Shaping a nanobody against a hemerythrin-like protein

The starting design is a nanobody of 122 residues, and modelling finds no dependable way for it to sit on its target, a hemerythrin-like domain-containing protein from Terasakiella. All structures and binding outcomes here are computed, with no experiment behind them.

Target sequence: MFIELTPEYMLGIEAIDEQHLKICEWINTLHDHSQKDLNPNKITETLNNLAEYTQKHFSYEEKIMFKYKLPGLAEHIKQHREFFIILEAMMDEYLMLEEEEAKPFTNRLLNFLQEWLLDHIMKEDMKIRDVMTD

Starting nanobody: QVQLQESGGGLVQAGGSLRLSCAASGSISSFNVMGWYRQAPGKEREFVATITSRGSTKYADSVKGRFTISRDNAKNTVYLQMNSLKPEDTAVYYCAVGLGGGFRSPSRADYWGQGTQVTVSS

Computed backbone of the complex, before any changes:
Amino acid sequence: MFIELTPEYMLGIEAIDEQHLKICEWINTLHDHSQKDLNPNKITETLNNLAEYTQKHFSYEEKIMFKYKLPGLAEHIKQHREFFIILEAMMDEYLMLEEEEAKPFTNRLLNFLQEWLLDHIMKEDMKIRDVMTD
Amino acid sequence: QVQLQESGGGLVQAGGSLRLSCAASGSISSFNVMGWYRQAPGKEREFVATITSRGSTKYADSVKGRFTISRDNAKNTVYLQMNSLKPEDTAVYYCAVGLGGGFRSPSRADYWGQGTQVTVSS
């Protein structure tokens, strides 16, 4: 298992916590493919599924923040957009790699996904928990 | 499923030009690569050019400077402008969609068109 959400990453909002766990499942699936067979079709399929699911998750968070008039919505949207700018550029780079470059690149991609997700949950998504529980 | 339809092949004299088109229909992920491969008589299918959904391109050395690949994402259509054609460019040209790395290998394409004949006479 490459990434695991320990209890301190849980917001206590069931839908959001389930979506975070699902994103981690996709990241772990990507890791498994990159370590076991490095099949480019499986990696690309997993990346597309991860990107699609993450977009739906980001939209859900933004709708919750808008519905309850939570502060920081604009910054949250900005960080979500910045994530996809980076992810899309990395996916485009992956599509153009030579075979021997794929493993090191996939490792960089996995580190980006892990670091971004964990940092975003702890620093930004936890603000949703703080406001809604008070 | 994706279906690919090539057009624009034909007979042309050496030094001439042709423009190939390939329209894709069906469900295609937003992150993809489209490209062109060719197979001359008695030879294996070989890479010609690819273009990603973001517009990054790659060409076989044998066609650099003569061929230009482009795409219209709204129409899911890829184009190959072939200039300064040589008899050795004679082949069946195949449109392909590949999703993974290593686009230079035909085994990496997920969907293929039926092919369009390009014949360059001397």

Residues are numbered sequentially along each chain, without an antibody numbering scheme. Each variant is built on the best design so far, called the baseline, and compared with it.

Against the starting baseline, G100F and G101Y together leave predicted affinity about where it was. They put aromatic rings in place of adjacent glycines in CDR3, the binder's third binding loop. Such rings can bury a lot of surface, but neither design settles into a reliable pose, so there are no contacts to compare. The glycines stay.

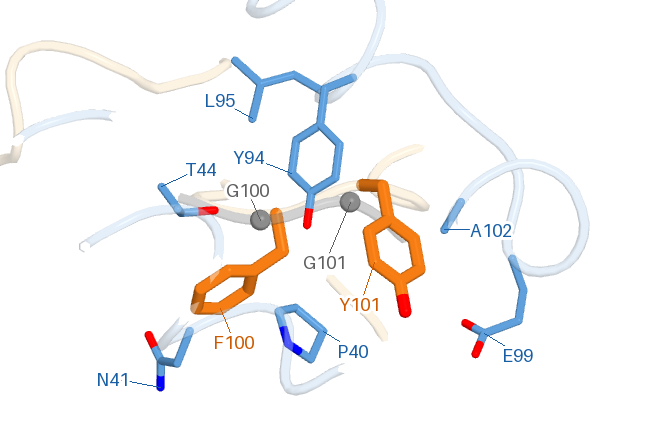
G100F and G101Y near target Pro40, Asn41, Thr44 and Tyr94, with old side chains in gray, new ones in orange and target residues in blue. In every panel, a dashed line is a polar contact in that particular model; only those that persist from model to model count as bonds in the text.

S30R, in CDR1, makes the binder's predicted binding far better. Where the serine version had no settled position, the complex is now well defined. Binder Arg30 forms a salt bridge with target Glu88, lies against Phe84 and hydrogen-bonds through its backbone to Asn48. Arginine offers a long, partly greasy stem and a positive tip, which plausibly suits a spot where an aromatic ring and an acid lie a helical turn apart. This variant becomes the baseline.

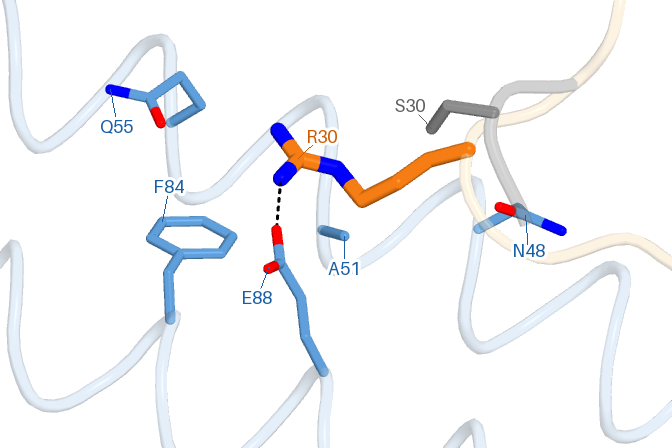
S30R with target Asn48, Phe84 and Glu88.

For the variant carrying F31I in CDR1 and G101H in CDR3, predicted affinity falls far below the baseline. Binder Phe31 nestles among target Leu47, Asn48, Ala51, Leu87, Glu88 and Met91, with a backbone hydrogen bond to Asn48. Isoleucine touches only Asn48, Met91 and Leu95, and binder Arg30 also loses its bond to Asn48. His101 gains on glycine, pressing against the patch around target Pro40 and Leu97 and hydrogen-bonding to Tyr94 and Glu99. The loss of the ring from a largely hydrophobic pocket is the likelier cost, though the pairing leaves that unproven. Neither substitution is kept.

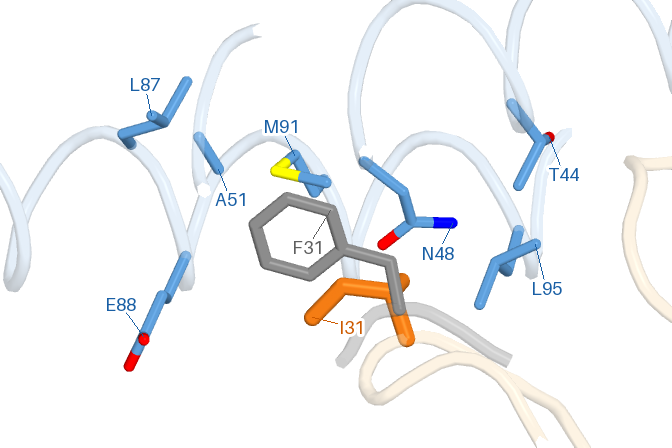
F31I with target Asn48, Ala51, Leu87, Glu88, Met91 and Leu95.

With N32I, also in CDR1, affinity is predicted to be lower than the baseline's. Both asparagine and isoleucine merely graze target Leu95, so the more hydrophobic side chain finds no extra packing. Binder Arg54 picks up a contact with target Glu88, but nothing in the contacts explains the decline. Asn32 stays.

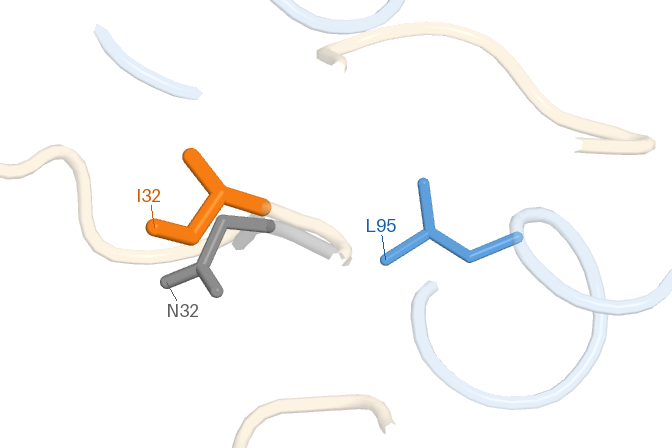
N32I beside target Leu95.

All told, the R54W variant is expected to bind more weakly. In CDR2, binder Arg54 rests against target Ala89 and Asp92. Tryptophan keeps Asp92, gives up Ala89, and both touches and hydrogen-bonds to Glu88. A flexible, positive side chain may suit this acidic stretch of helix better than a rigid, neutral ring, even one that adds a hydrogen bond. The arginine is retained.

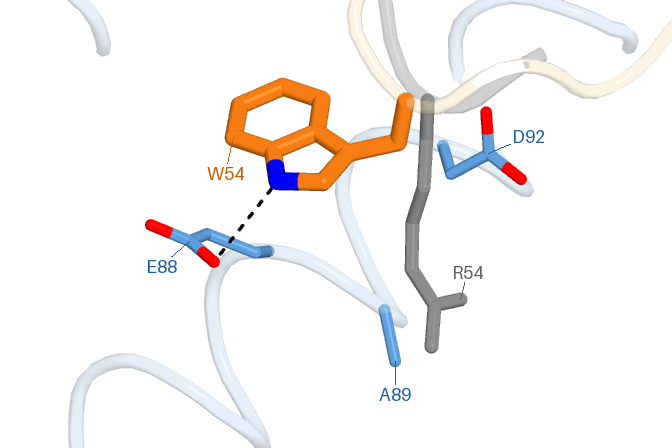
R54W with target Glu88, Ala89 and Asp92.

Relative to the baseline, F31K with G100A makes the modelled interaction far weaker. The binder no longer finds a consistent pose. Lysine puts a charge where Phe31 filled the pocket around target Leu47, Leu87 and Met91, while alanine restricts the CDR3 backbone where Gly100 hydrogen-bonded to target Asn41. Either could do harm, although the result fits a need for the ring at position 31. Both substitutions are dropped.

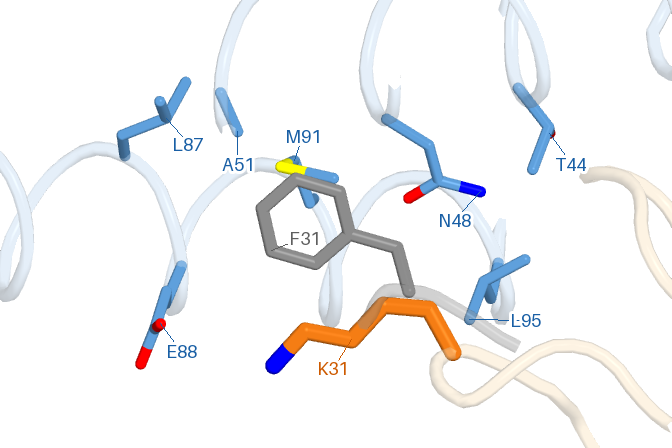
F31K with target Asn48, Ala51, Leu87 and Met91.

Compared with the baseline, N32H sharply lowers predicted affinity. Binder Asn32 has only a glancing contact with target Leu95, yet histidine in its place leaves the whole complex without a trustworthy pose. So small a contact cannot account for this. Asparagine may instead help shape CDR1 and position its neighbors Arg30 and Phe31. The baseline stands.

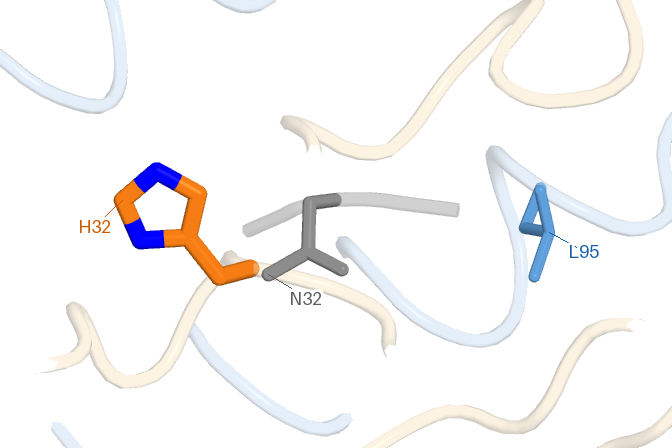
N32H beside target Leu95.

F31A and N32L together make the binder's computed binding far worse. Again no clear pose emerges. Alanine leaves only a methyl group for the target pocket that held the phenylalanine ring, and leucine replaces the asparagine next to target Leu95. Their effects cannot be separated, but moving hydrophobic bulk one position along CDR1 does not appear to make up for the ring. Neither is carried forward.

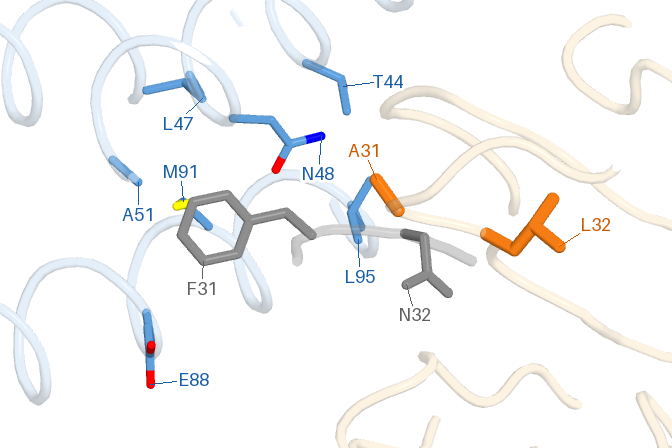
F31A and N32L with target Leu47, Ala51, Met91 and Leu95.

For the G101P variant, predicted affinity rises above the baseline. Binder Gly101 only skims target Pro40, Tyr94, Leu95 and Leu97, whereas proline sits snugly against Pro40, Tyr94, Leu97 and Ala102. Its compact, nonpolar ring matches that patch and may also stiffen a glycine-rich CDR3. The rest of the interface adjusts: binder Ser29 gains a hydrogen bond to target Asn48, and binder Thr50 and Thr52 meet target Met96 and Asp92, respectively. A few contacts go, including the backbone bond from binder Gly100 to target Asn41. The baseline now carries S30R and G101P.

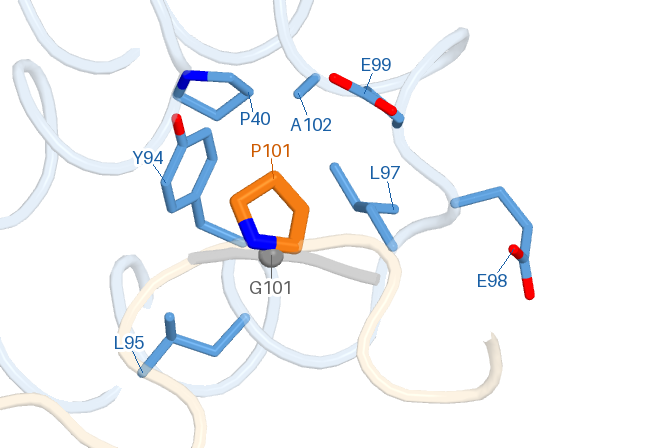
G101P with target Pro40, Tyr94, Leu97 and Ala102.

The variant combining S56N in CDR2 with P101F seems, by prediction, to have lower affinity than the baseline. Binder Asn56 hydrogen-bonds to target Asp92 just as serine did. Phe101 covers the same patch as proline and reaches further, to target Leu38 and Glu99. In CDR1, however, Ser29 loses its packing with target Asn48, and Arg30 loses its hold on Asn48 and Phe84. The larger ring may shift the binder at the expense of those contacts, though S56N could contribute. Both are set aside.

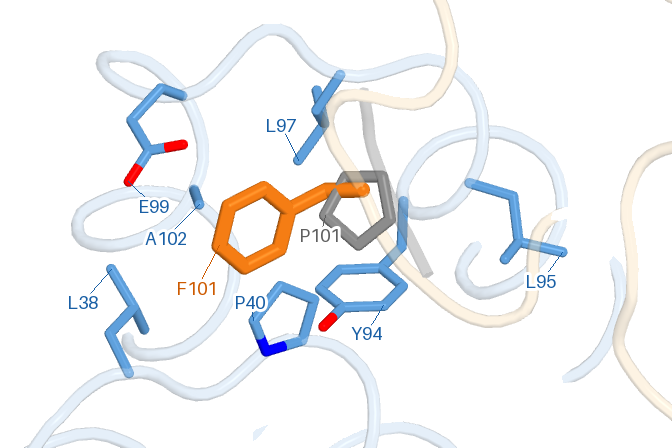
P101F with target Leu38, Pro40, Tyr94, Leu97 and Glu99.

Taken as a whole, the variant with R30L and L99A is predicted to bind far more weakly. Leucine at binder position 30 cannot form the salt bridge to target Glu88, no longer meets Phe84 and only brushes Asn48. Next door, binder Phe31 loses target Leu47 and Leu87. In CDR3, Ala99 preserves the backbone hydrogen bond to target Thr44 and also rests against it. The visible damage thus centers on CDR1, suggesting that Arg30 helps seat Phe31, although L99A is not tested alone. The baseline is unchanged.

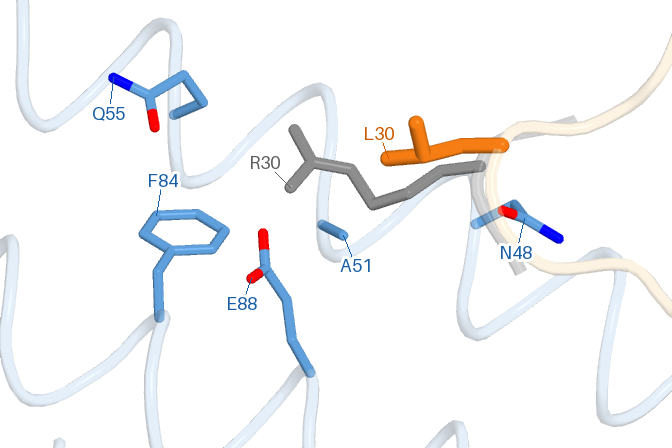
R30L with target Asn48, Phe84 and Glu88.

Relative to the baseline, P101D weakens the predicted interaction. Aspartate hydrogen-bonds to target Thr44 and Tyr94 and still leans on Tyr94, but gives up proline's contacts with Pro40, Leu97 and Ala102. Binder Gly102 loses its backbone bond to target Leu97, while binder Lys58 gains a salt bridge to target Glu98. The new polar contacts probably do not repay placing a negative charge in a nonpolar patch near target Glu99. Pro101 stays.

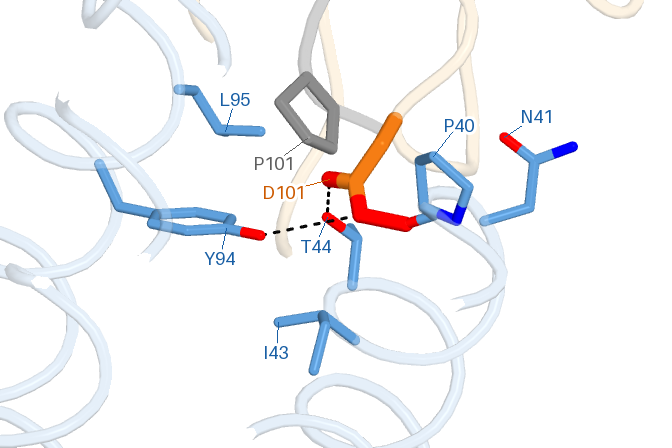
P101D with target Pro40, Thr44 and Tyr94, the old binder overlaid on the new pose.

With the baseline as reference, S53R and D110Q together raise predicted affinity. Position 53, in CDR2, makes no lasting contact as either serine or arginine. In CDR3, binder Asp110 hydrogen-bonded to target Asn41, whereas glutamine has no stable partner, and binder Leu99 now settles against target Asn41 and Thr44. Direct contacts by the new residues do not explain the gain. Both substitutions make the binder more positive, which may suit this acidic target, but neither can be credited alone. Both join the baseline.

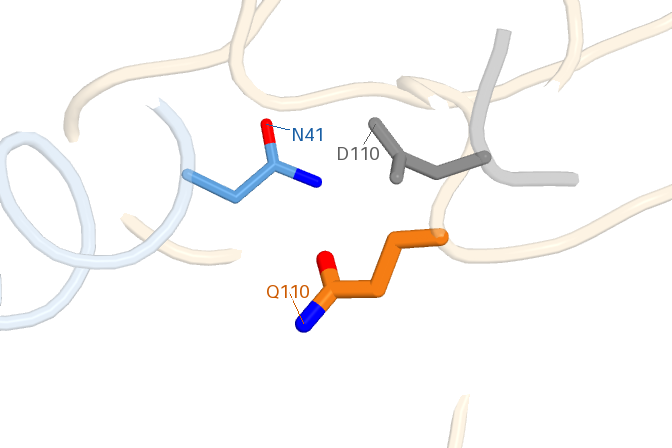
D110Q beside target Asn41.

S29Q in CDR1, together with P101Y, makes the binder's expected binding worse. Binder Gln29 touches target Asn48 as serine did. Tyr101 keeps proline's partners and adds packing and a hydrogen bond with target Glu99. Elsewhere, binder Val33 loses target Leu95, and the salt bridge to target Glu98 passes from binder Arg104 to Lys58. As with phenylalanine, a large ring at position 101 comes with lost contacts elsewhere, though here too a second substitution clouds the cause. Neither is kept.

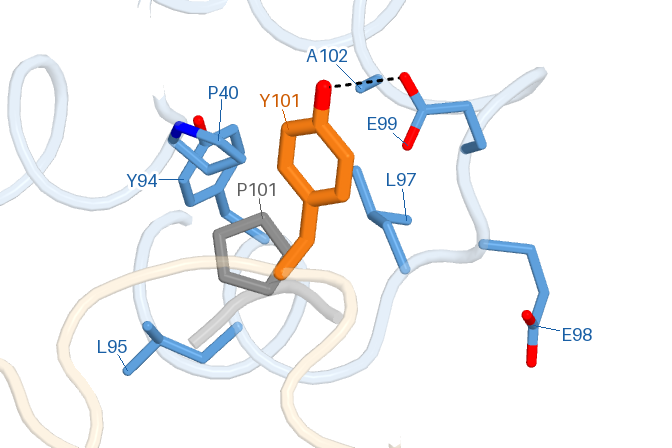
P101Y with target Pro40, Tyr94, Leu97 and Glu99.

For the N32K variant, predicted affinity drops far below the baseline. Lysine, like asparagine, makes only fleeting contact with target Leu95. Binder Thr52 gains a contact with that leucine, while binder Leu99 loses its backbone hydrogen bond to target Thr44. These shifts hardly explain so large a fall. With nonpolar, aromatic and charged replacements all faring worse, a structural role for Asn32 is a reasonable inference, and added positive charge evidently does not help everywhere. The asparagine is retained.

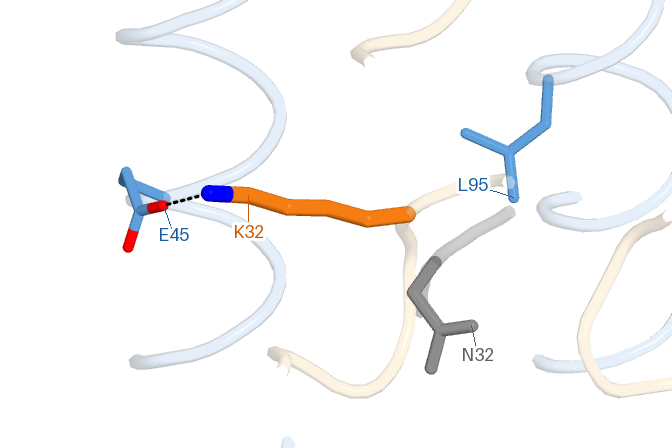
N32K with target Glu45 and Leu95.

The best design overall carries S30R, S53R, G101P and D110Q. It has a well-defined modelled interface and is predicted to bind far better than the start.

Final nanobody: QVQLQESGGGLVQAGGSLRLSCAASGSISRFNVMGWYRQAPGKEREFVATITRRGSTKYADSVKGRFTISRDNAKNTVYLQMNSLKPEDTAVYYCAVGLGPGFRSPSRAQYWGQGTQVTVSS

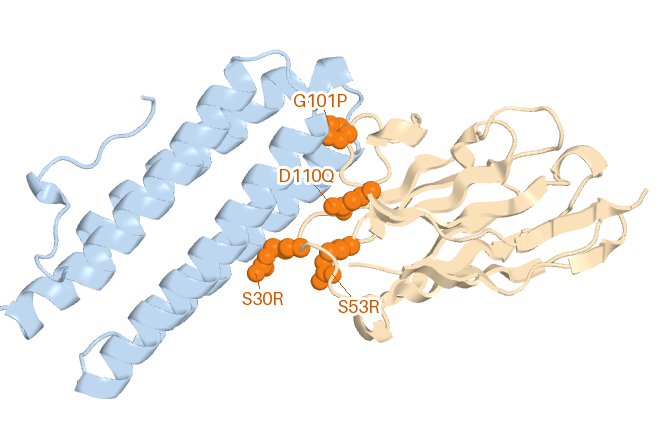
The final complex, with the target in pale blue, the binder in pale orange and the side chains that differ from the start as orange spheres.

For this target, the predictions favor a CDR1 with arginine at position 30, reaching target Phe84 and Glu88, and phenylalanine at 31, filling the pocket lined by target Leu47, Ala51, Leu87 and Met91. Asparagine is preferred at 32, despite hardly touching the target. In CDR2, the favored design places Thr52, Arg54 and Ser56 around target Asp92, with Thr50 and Lys58 against target Met96. In CDR3, compact, nonpolar proline at 101 suits the patch of target Pro40, Tyr94, Leu97 and Ala102. Around it, the binder's Leu99 and Gly102 make backbone bonds to target Thr44 and Leu97, and its Arg104 and Arg108 pair with target Glu98 and Glu99. Arg53 and Gln110 are favored as a pair.

The predictions argue against replacing binder Asn32, putting tryptophan at 54 or placing an acid at 101. Less directly, since those substitutions came in pairs, they discourage giving up Arg30 or the Phe31 ring, and trading Pro101 for a large aromatic. Extra contacts at one position are worth little in these models unless the rest of the interface stays seated.